Tuning a nanobody against phosphosulfolactate synthase

The target was phosphosulfolactate synthase: MTGSFLDLPQRGGKPRERGLTHVLDRGLSLAQVDGLIEVAGDAVDIVKLGWGTAVVTQNLEAKLARYRDHGIPVVLGGTLTELAIAQERVEGLVAWLRELGIAHVEISDGTIRLPHERKLALIERLAADFTVLSEVGSKDAERIMAPYVWVEQIERELAAGAWKVIAEARESGTAGIYRADGEVRMGLIDEIAHAIPPQRLLFEAPQREQQVWFLRRFGIDVNLGNIAPDDVLSLETLRRGLRSDTADTAMPDAARDAAREERERR

The starting binder was a nanobody (VHH): QVQLQESGGGLVQPGGSLRLSCAASGDISSILAMGWYRQSPGKQRELVATISRYGSTQHVYSVKGRFTISRENAKNAWYLQMNSLKPEDTGVYYCHAELDGEPDSWGQGTQVTVSS

Nothing here was measured: every structure and every effect on binding was computed. Residues are numbered sequentially along each chain, not by an antibody scheme.

The nanobody's second binding loop, CDR2, lay against a helical stretch of the target bearing Met186, Asp190, Glu191 and His194, with Leu32 from CDR1 alongside. In CDR3, the binder's Glu98 and Asp104 formed salt bridges with target Arg179, while framework Tyr37 hydrogen-bonded to target Glu183. Each mutant was made from the best design so far, called the parent, and compared with it.

1. S52T changed a CDR2 serine that lay against target Met186 and Asp190 and hydrogen-bonded to the latter. Put simply, S52T was predicted to make this binder stick more tightly, and the mutant became the parent. Threonine kept the same contacts, while binder Gln58 lost a hydrogen bond to the backbone of target Trp213. The contacts did not explain the gain, though the added methyl group may have made for a snugger fit.

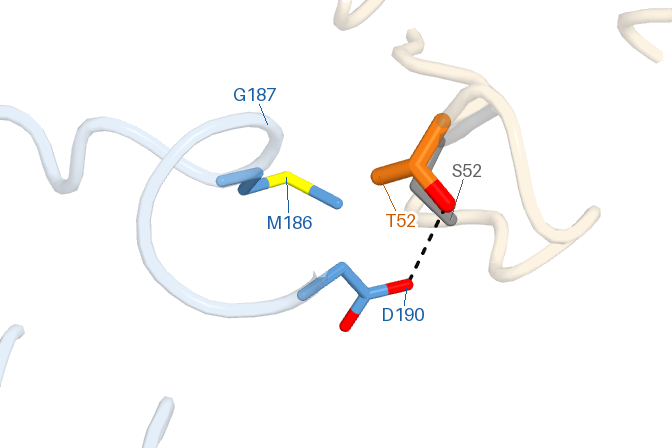
S52T is shown with the old side chain in gray, the new one in orange, and target Met186, Gly187 and Asp190 in blue. Dashes in these pictures mark polar contacts in a single prediction; only those that persist from model to model count as bonds in the text.

2. S56A removed a CDR2 hydroxyl that hydrogen-bonded to target Asp190. Following S56A, predicted binding was essentially unaltered, and the parent stayed. Alanine gave up the hydrogen bond but touched target Arg217, so either the bond was worth little or the new contact made up for it.

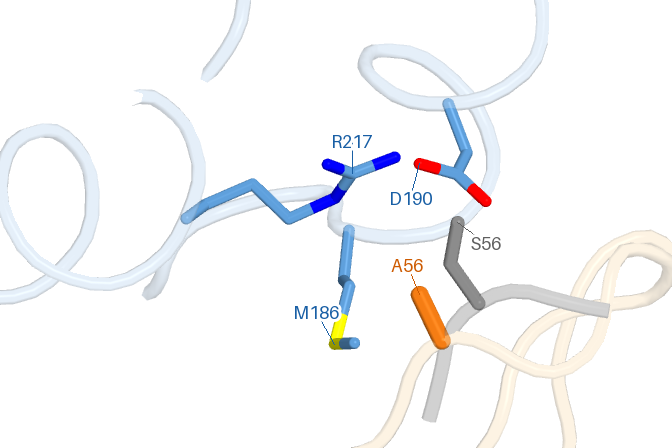
S56A is shown with target Met186, Asp190 and Arg217.

3. Q58L replaced a CDR2 glutamine that rested on target Met186 and Trp213 and hydrogen-bonded to the tryptophan. Bottom line on Q58L: computed binding was about the same, so the change was not kept. Leucine touched both residues without the hydrogen bond, suggesting that nonpolar contact served about equally well here.

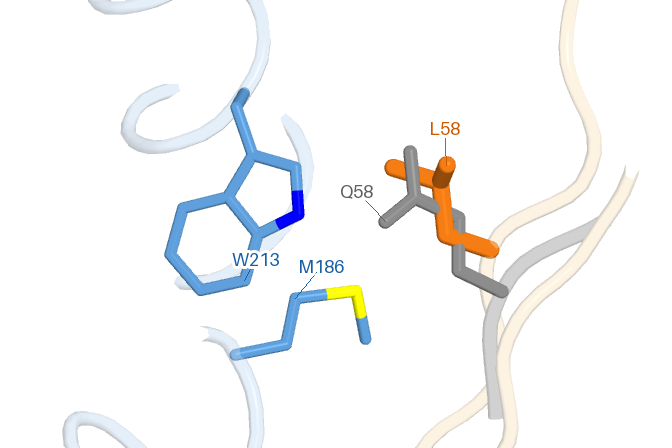
Q58L is shown with target Met186 and Trp213.

4. L32F altered the CDR1 leucine that nestled against target Pro147, Gly187 and Glu191. Put simply, this mutant was predicted to stick far less tightly, and it was dropped. Phenylalanine reached the same residues, but binder Glu98 lost its packing against target Arg185 and Gly187 and its hydrogen bond to the Leu188 backbone. The larger ring probably crowded that neighboring interaction.

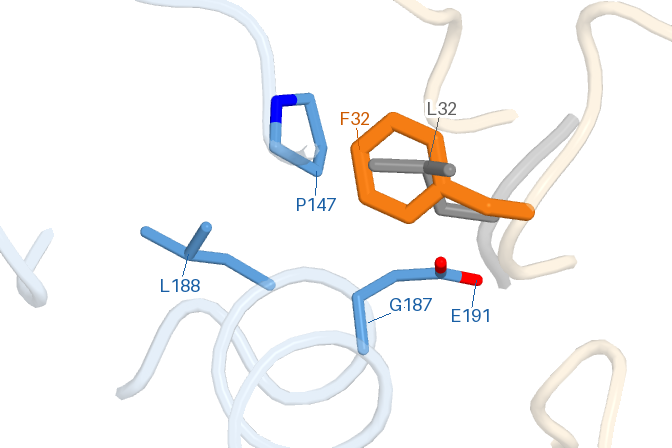
L32F is shown with target Pro147, Gly187, Leu188 and Glu191.

5. E98Y replaced the CDR3 glutamate that paired with target Arg179, lay against Arg185 and Gly187, and hydrogen-bonded to the backbone of Gly187 and Leu188. Following E98Y, predicted binding was greatly reduced, and the parent was retained. The mutant could not be placed on the target with confidence. A carboxylate can both balance an arginine's charge and accept hydrogen bonds from backbone amides, a double role that bulky, neutral tyrosine presumably could not fill.

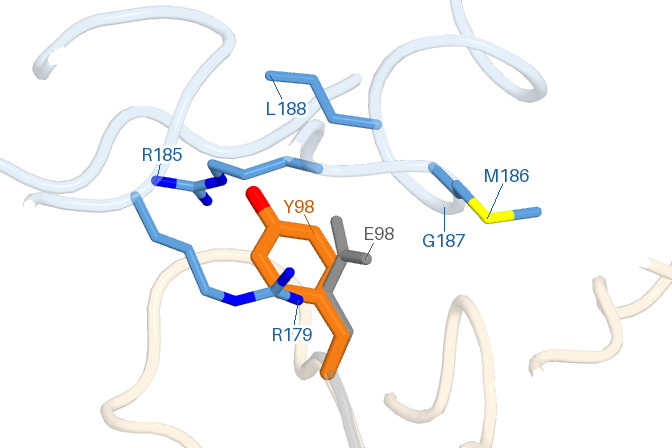
E98Y is laid onto the parent's pose, with target Arg179, Arg185, Met186, Gly187 and Leu188.

6. L32T put a smaller, polar residue in CDR1 where leucine met target Pro147, Gly187 and Glu191. Bottom line on L32T: modelled binding was largely unaffected, and leucine stayed. Threonine lost touch with the proline but still reached Gly187 and Glu191. This position apparently tolerated a smaller side chain more readily than a larger one.

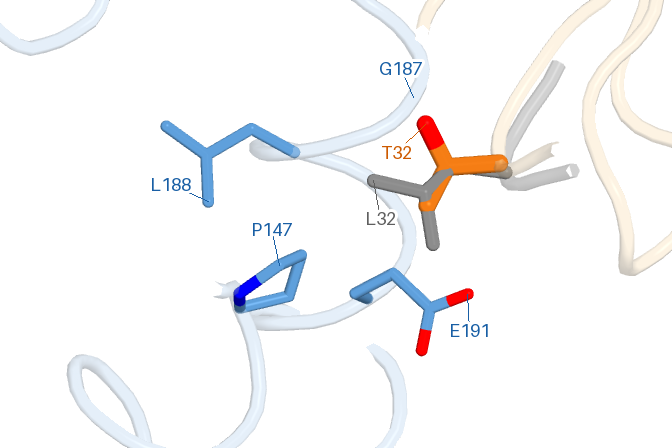
L32T is shown with target Pro147, Gly187, Leu188 and Glu191.

7. R53Q exchanged the CDR2 arginine that formed a salt bridge with target Glu191. Put simply, R53Q was expected to loosen the binder's hold greatly, and it was discarded. Glutamine still hydrogen-bonded to Glu191, which suggested that a neutral partner could not replace a positive charge beside this acidic part of the helix.

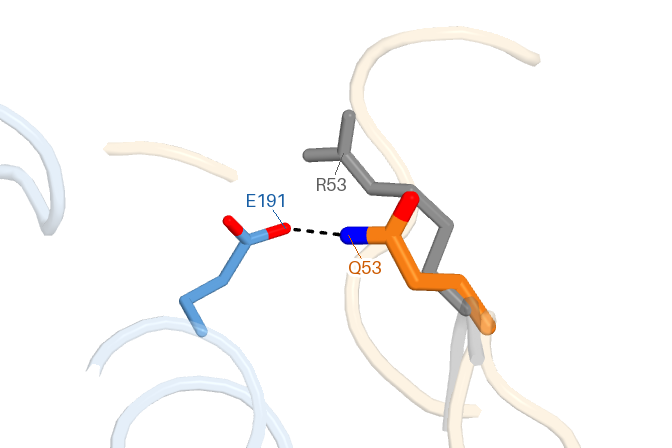
R53Q is shown with target Glu191.

8. D104L changed the CDR3 aspartate that paired with target Arg179. Following D104L, computed binding was reduced, so the parent stood. Leucine found no lasting contact, and binder Pro103 came away from target Ile144, although binder Gln58 regained its bond to the backbone of target Trp213. The salt bridge had probably helped hold this end of CDR3 in place.

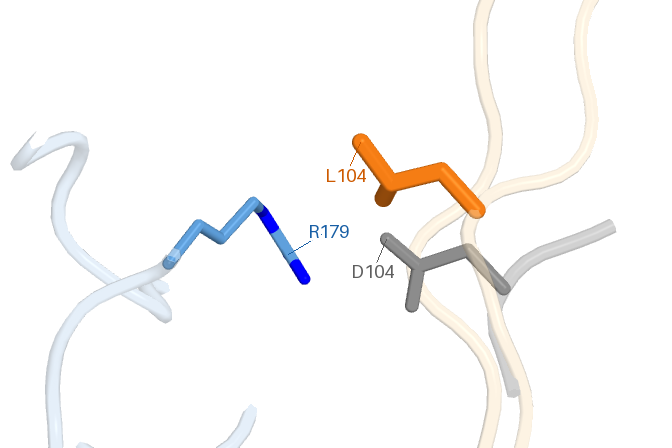
D104L is shown with target Arg179.

9. Y54G removed a CDR2 side chain that lay across target Asp190, Glu191 and His194 and hydrogen-bonded to Glu191. Bottom line on Y54G: predicted binding was much poorer, and tyrosine was kept. No reliable bound arrangement emerged for the mutant. Losing the ring's broad contact with the helix was the likely cause, and glycine may also have made the loop floppier.

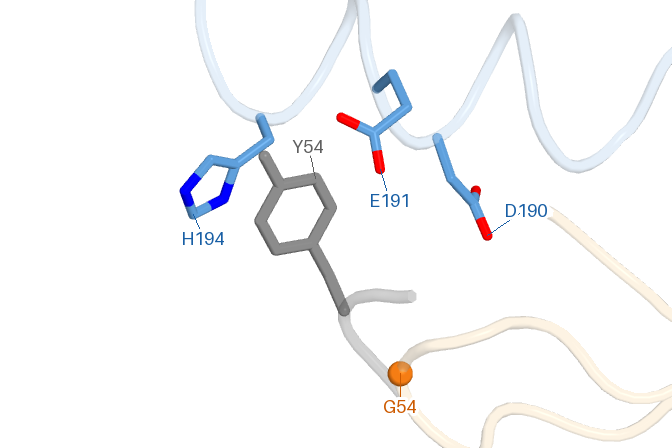
Y54G is shown with target Asp190, Glu191 and His194.

10. L32W placed tryptophan in CDR1, where the parent's leucine touched target Pro147, Gly187 and Glu191. Put simply, the mutant was predicted to stick much less tightly, and it was set aside. How it would sit on the target remained uncertain. Taken with phenylalanine and threonine, the result pointed to a size limit where the binder closely approached the target's glycine.

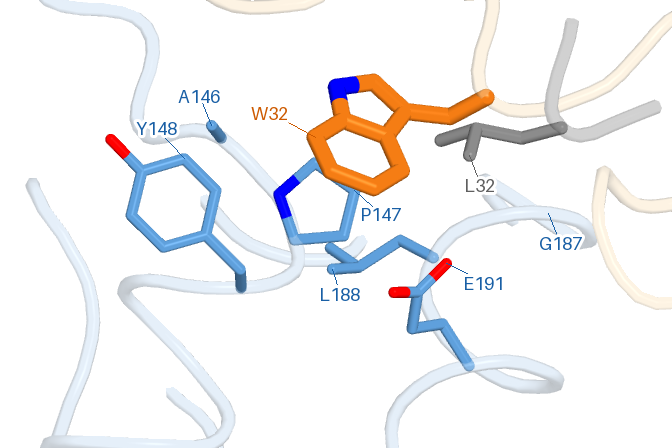
L32W is shown with target Ala146, Pro147, Tyr148, Gly187, Leu188 and Glu191.

11. S56L replaced the CDR2 serine that hydrogen-bonded to target Asp190. Following S56L, predicted binding was enhanced, and this mutant, which also carried S52T, became the parent. Leucine lost the hydrogen bond but settled against target Met186, Asp190 and Arg217. Even charged residues offer carbon atoms to pack against, and leucine probably covered these and the methionine in a way that alanine was too short to match.

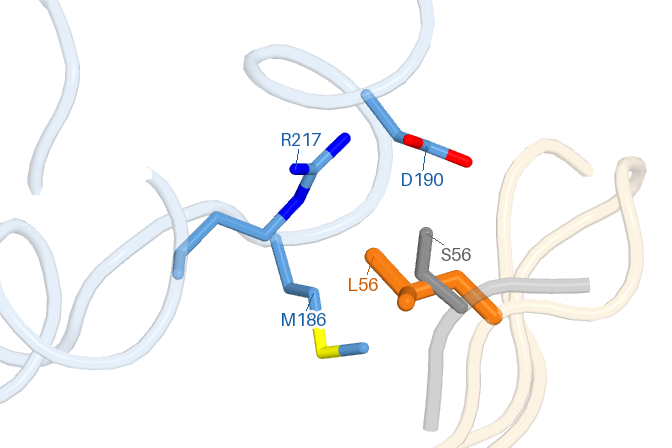
S56L is shown with target Met186, Asp190 and Arg217.

12. D100L changed a CDR3 aspartate that only grazed target Ala146 and Pro147. Bottom line on D100L: modelled binding was poorer, and the change was dropped. Leucine made firmer contact with Ala146, so the contacts alone did not explain the loss. A large nonpolar group may have been ill suited to the edge of the interface.

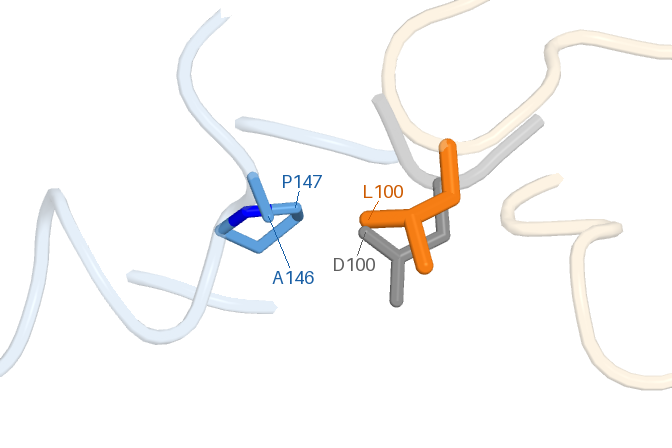
D100L is shown with target Ala146 and Pro147.

13. D100S put serine in place of the same aspartate, on the fringe of target Ala146 and Pro147. Put simply, D100S was predicted to tighten binding, and it joined S52T and S56L in the parent. Serine also just brushed those residues, and binder Gln58 stopped packing against target Trp213, so no new contact accounted for the gain. Since leucine had removed the charge too, serine's small size or polarity may have mattered.

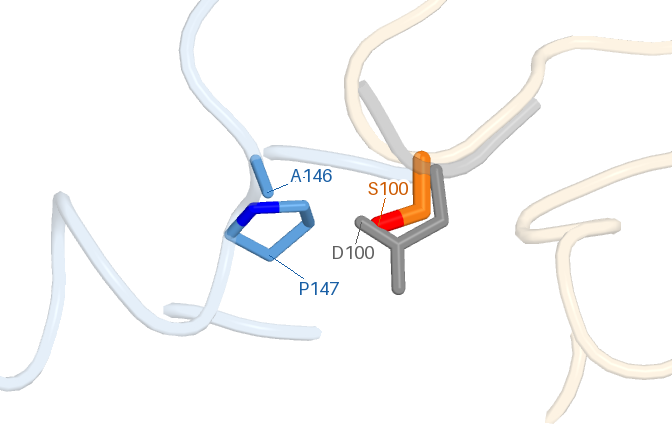
D100S is shown with target Ala146 and Pro147.

14. T57I altered a CDR2 threonine that made only glancing contact with target Met186. Following T57I, computed binding was about the same, and the parent stayed. Isoleucine engaged the methionine just as faintly, so its extra nonpolar surface probably had little to rest against.

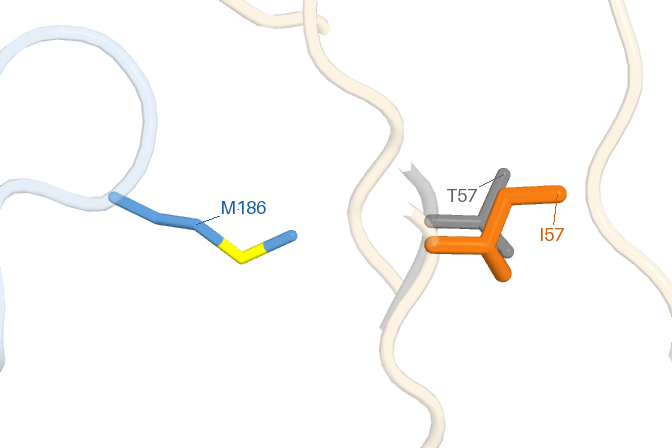
T57I is shown with target Met186.

15. L56R replaced the CDR2 leucine that sat among target Met186, Asp190 and Arg217. Bottom line on L56R: predicted binding was poorer, and leucine was retained. Arginine kept those contacts and added a salt bridge to Asp190, but it also brought its positive charge close to target Arg217. That repulsion, along with the cost of partly burying a charge, may have outweighed the new attraction.

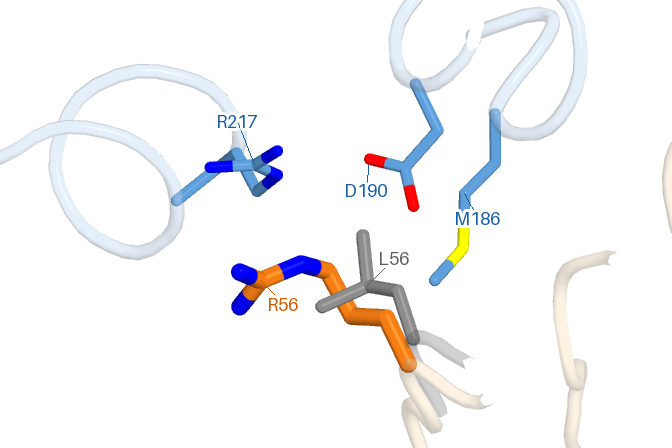
L56R is shown with target Met186, Asp190 and Arg217.

The best design overall carried S52T, S56L and D100S, and was predicted to bind far better than the starting nanobody: QVQLQESGGGLVQPGGSLRLSCAASGDISSILAMGWYRQSPGKQRELVATITRYGLTQHVYSVKGRFTISRENAKNAWYLQMNSLKPEDTGVYYCHAELSGEPDSWGQGTQVTVSS

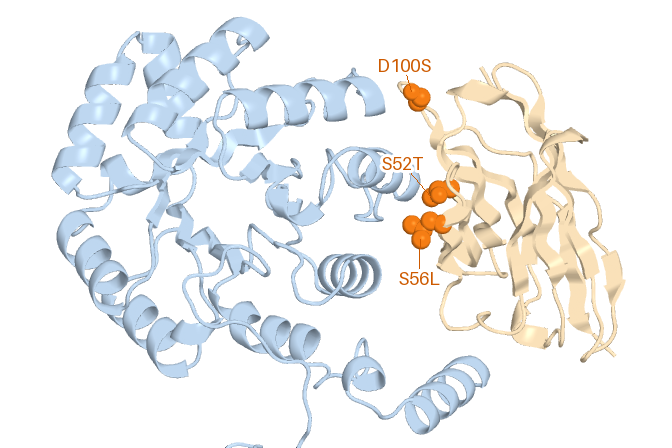
The whole final complex is shown with the target in pale blue, the binder in pale orange, and the side chains changed by S52T, S56L and D100S as orange spheres.

The predictions favored a binder that gripped the target helix from Met186 to His194 with CDR2 and met target Arg179 with acidic CDR3 residues. The binder positions that appeared to carry the interface were Arg53, a positive charge facing target Glu191; Tyr54, a broad ring lying along the helix; and Glu98, a carboxylate engaging both target Arg179 and the backbone of Gly187 and Leu188. Binder Asp104 supported them with its own salt bridge.

Around that core, the predictions favored threonine at binder position 52, a nonpolar leucine at 56, a small polar serine at 100, and a modest side chain such as leucine or threonine at 32. Nonpolar replacements at 57 and 58 made little difference. The changes to avoid were large aromatic rings at 32, removal of the ring at 54, loss of the charges at 53, 98 or 104, leucine at 100, and arginine at 56 beside the target's Arg217.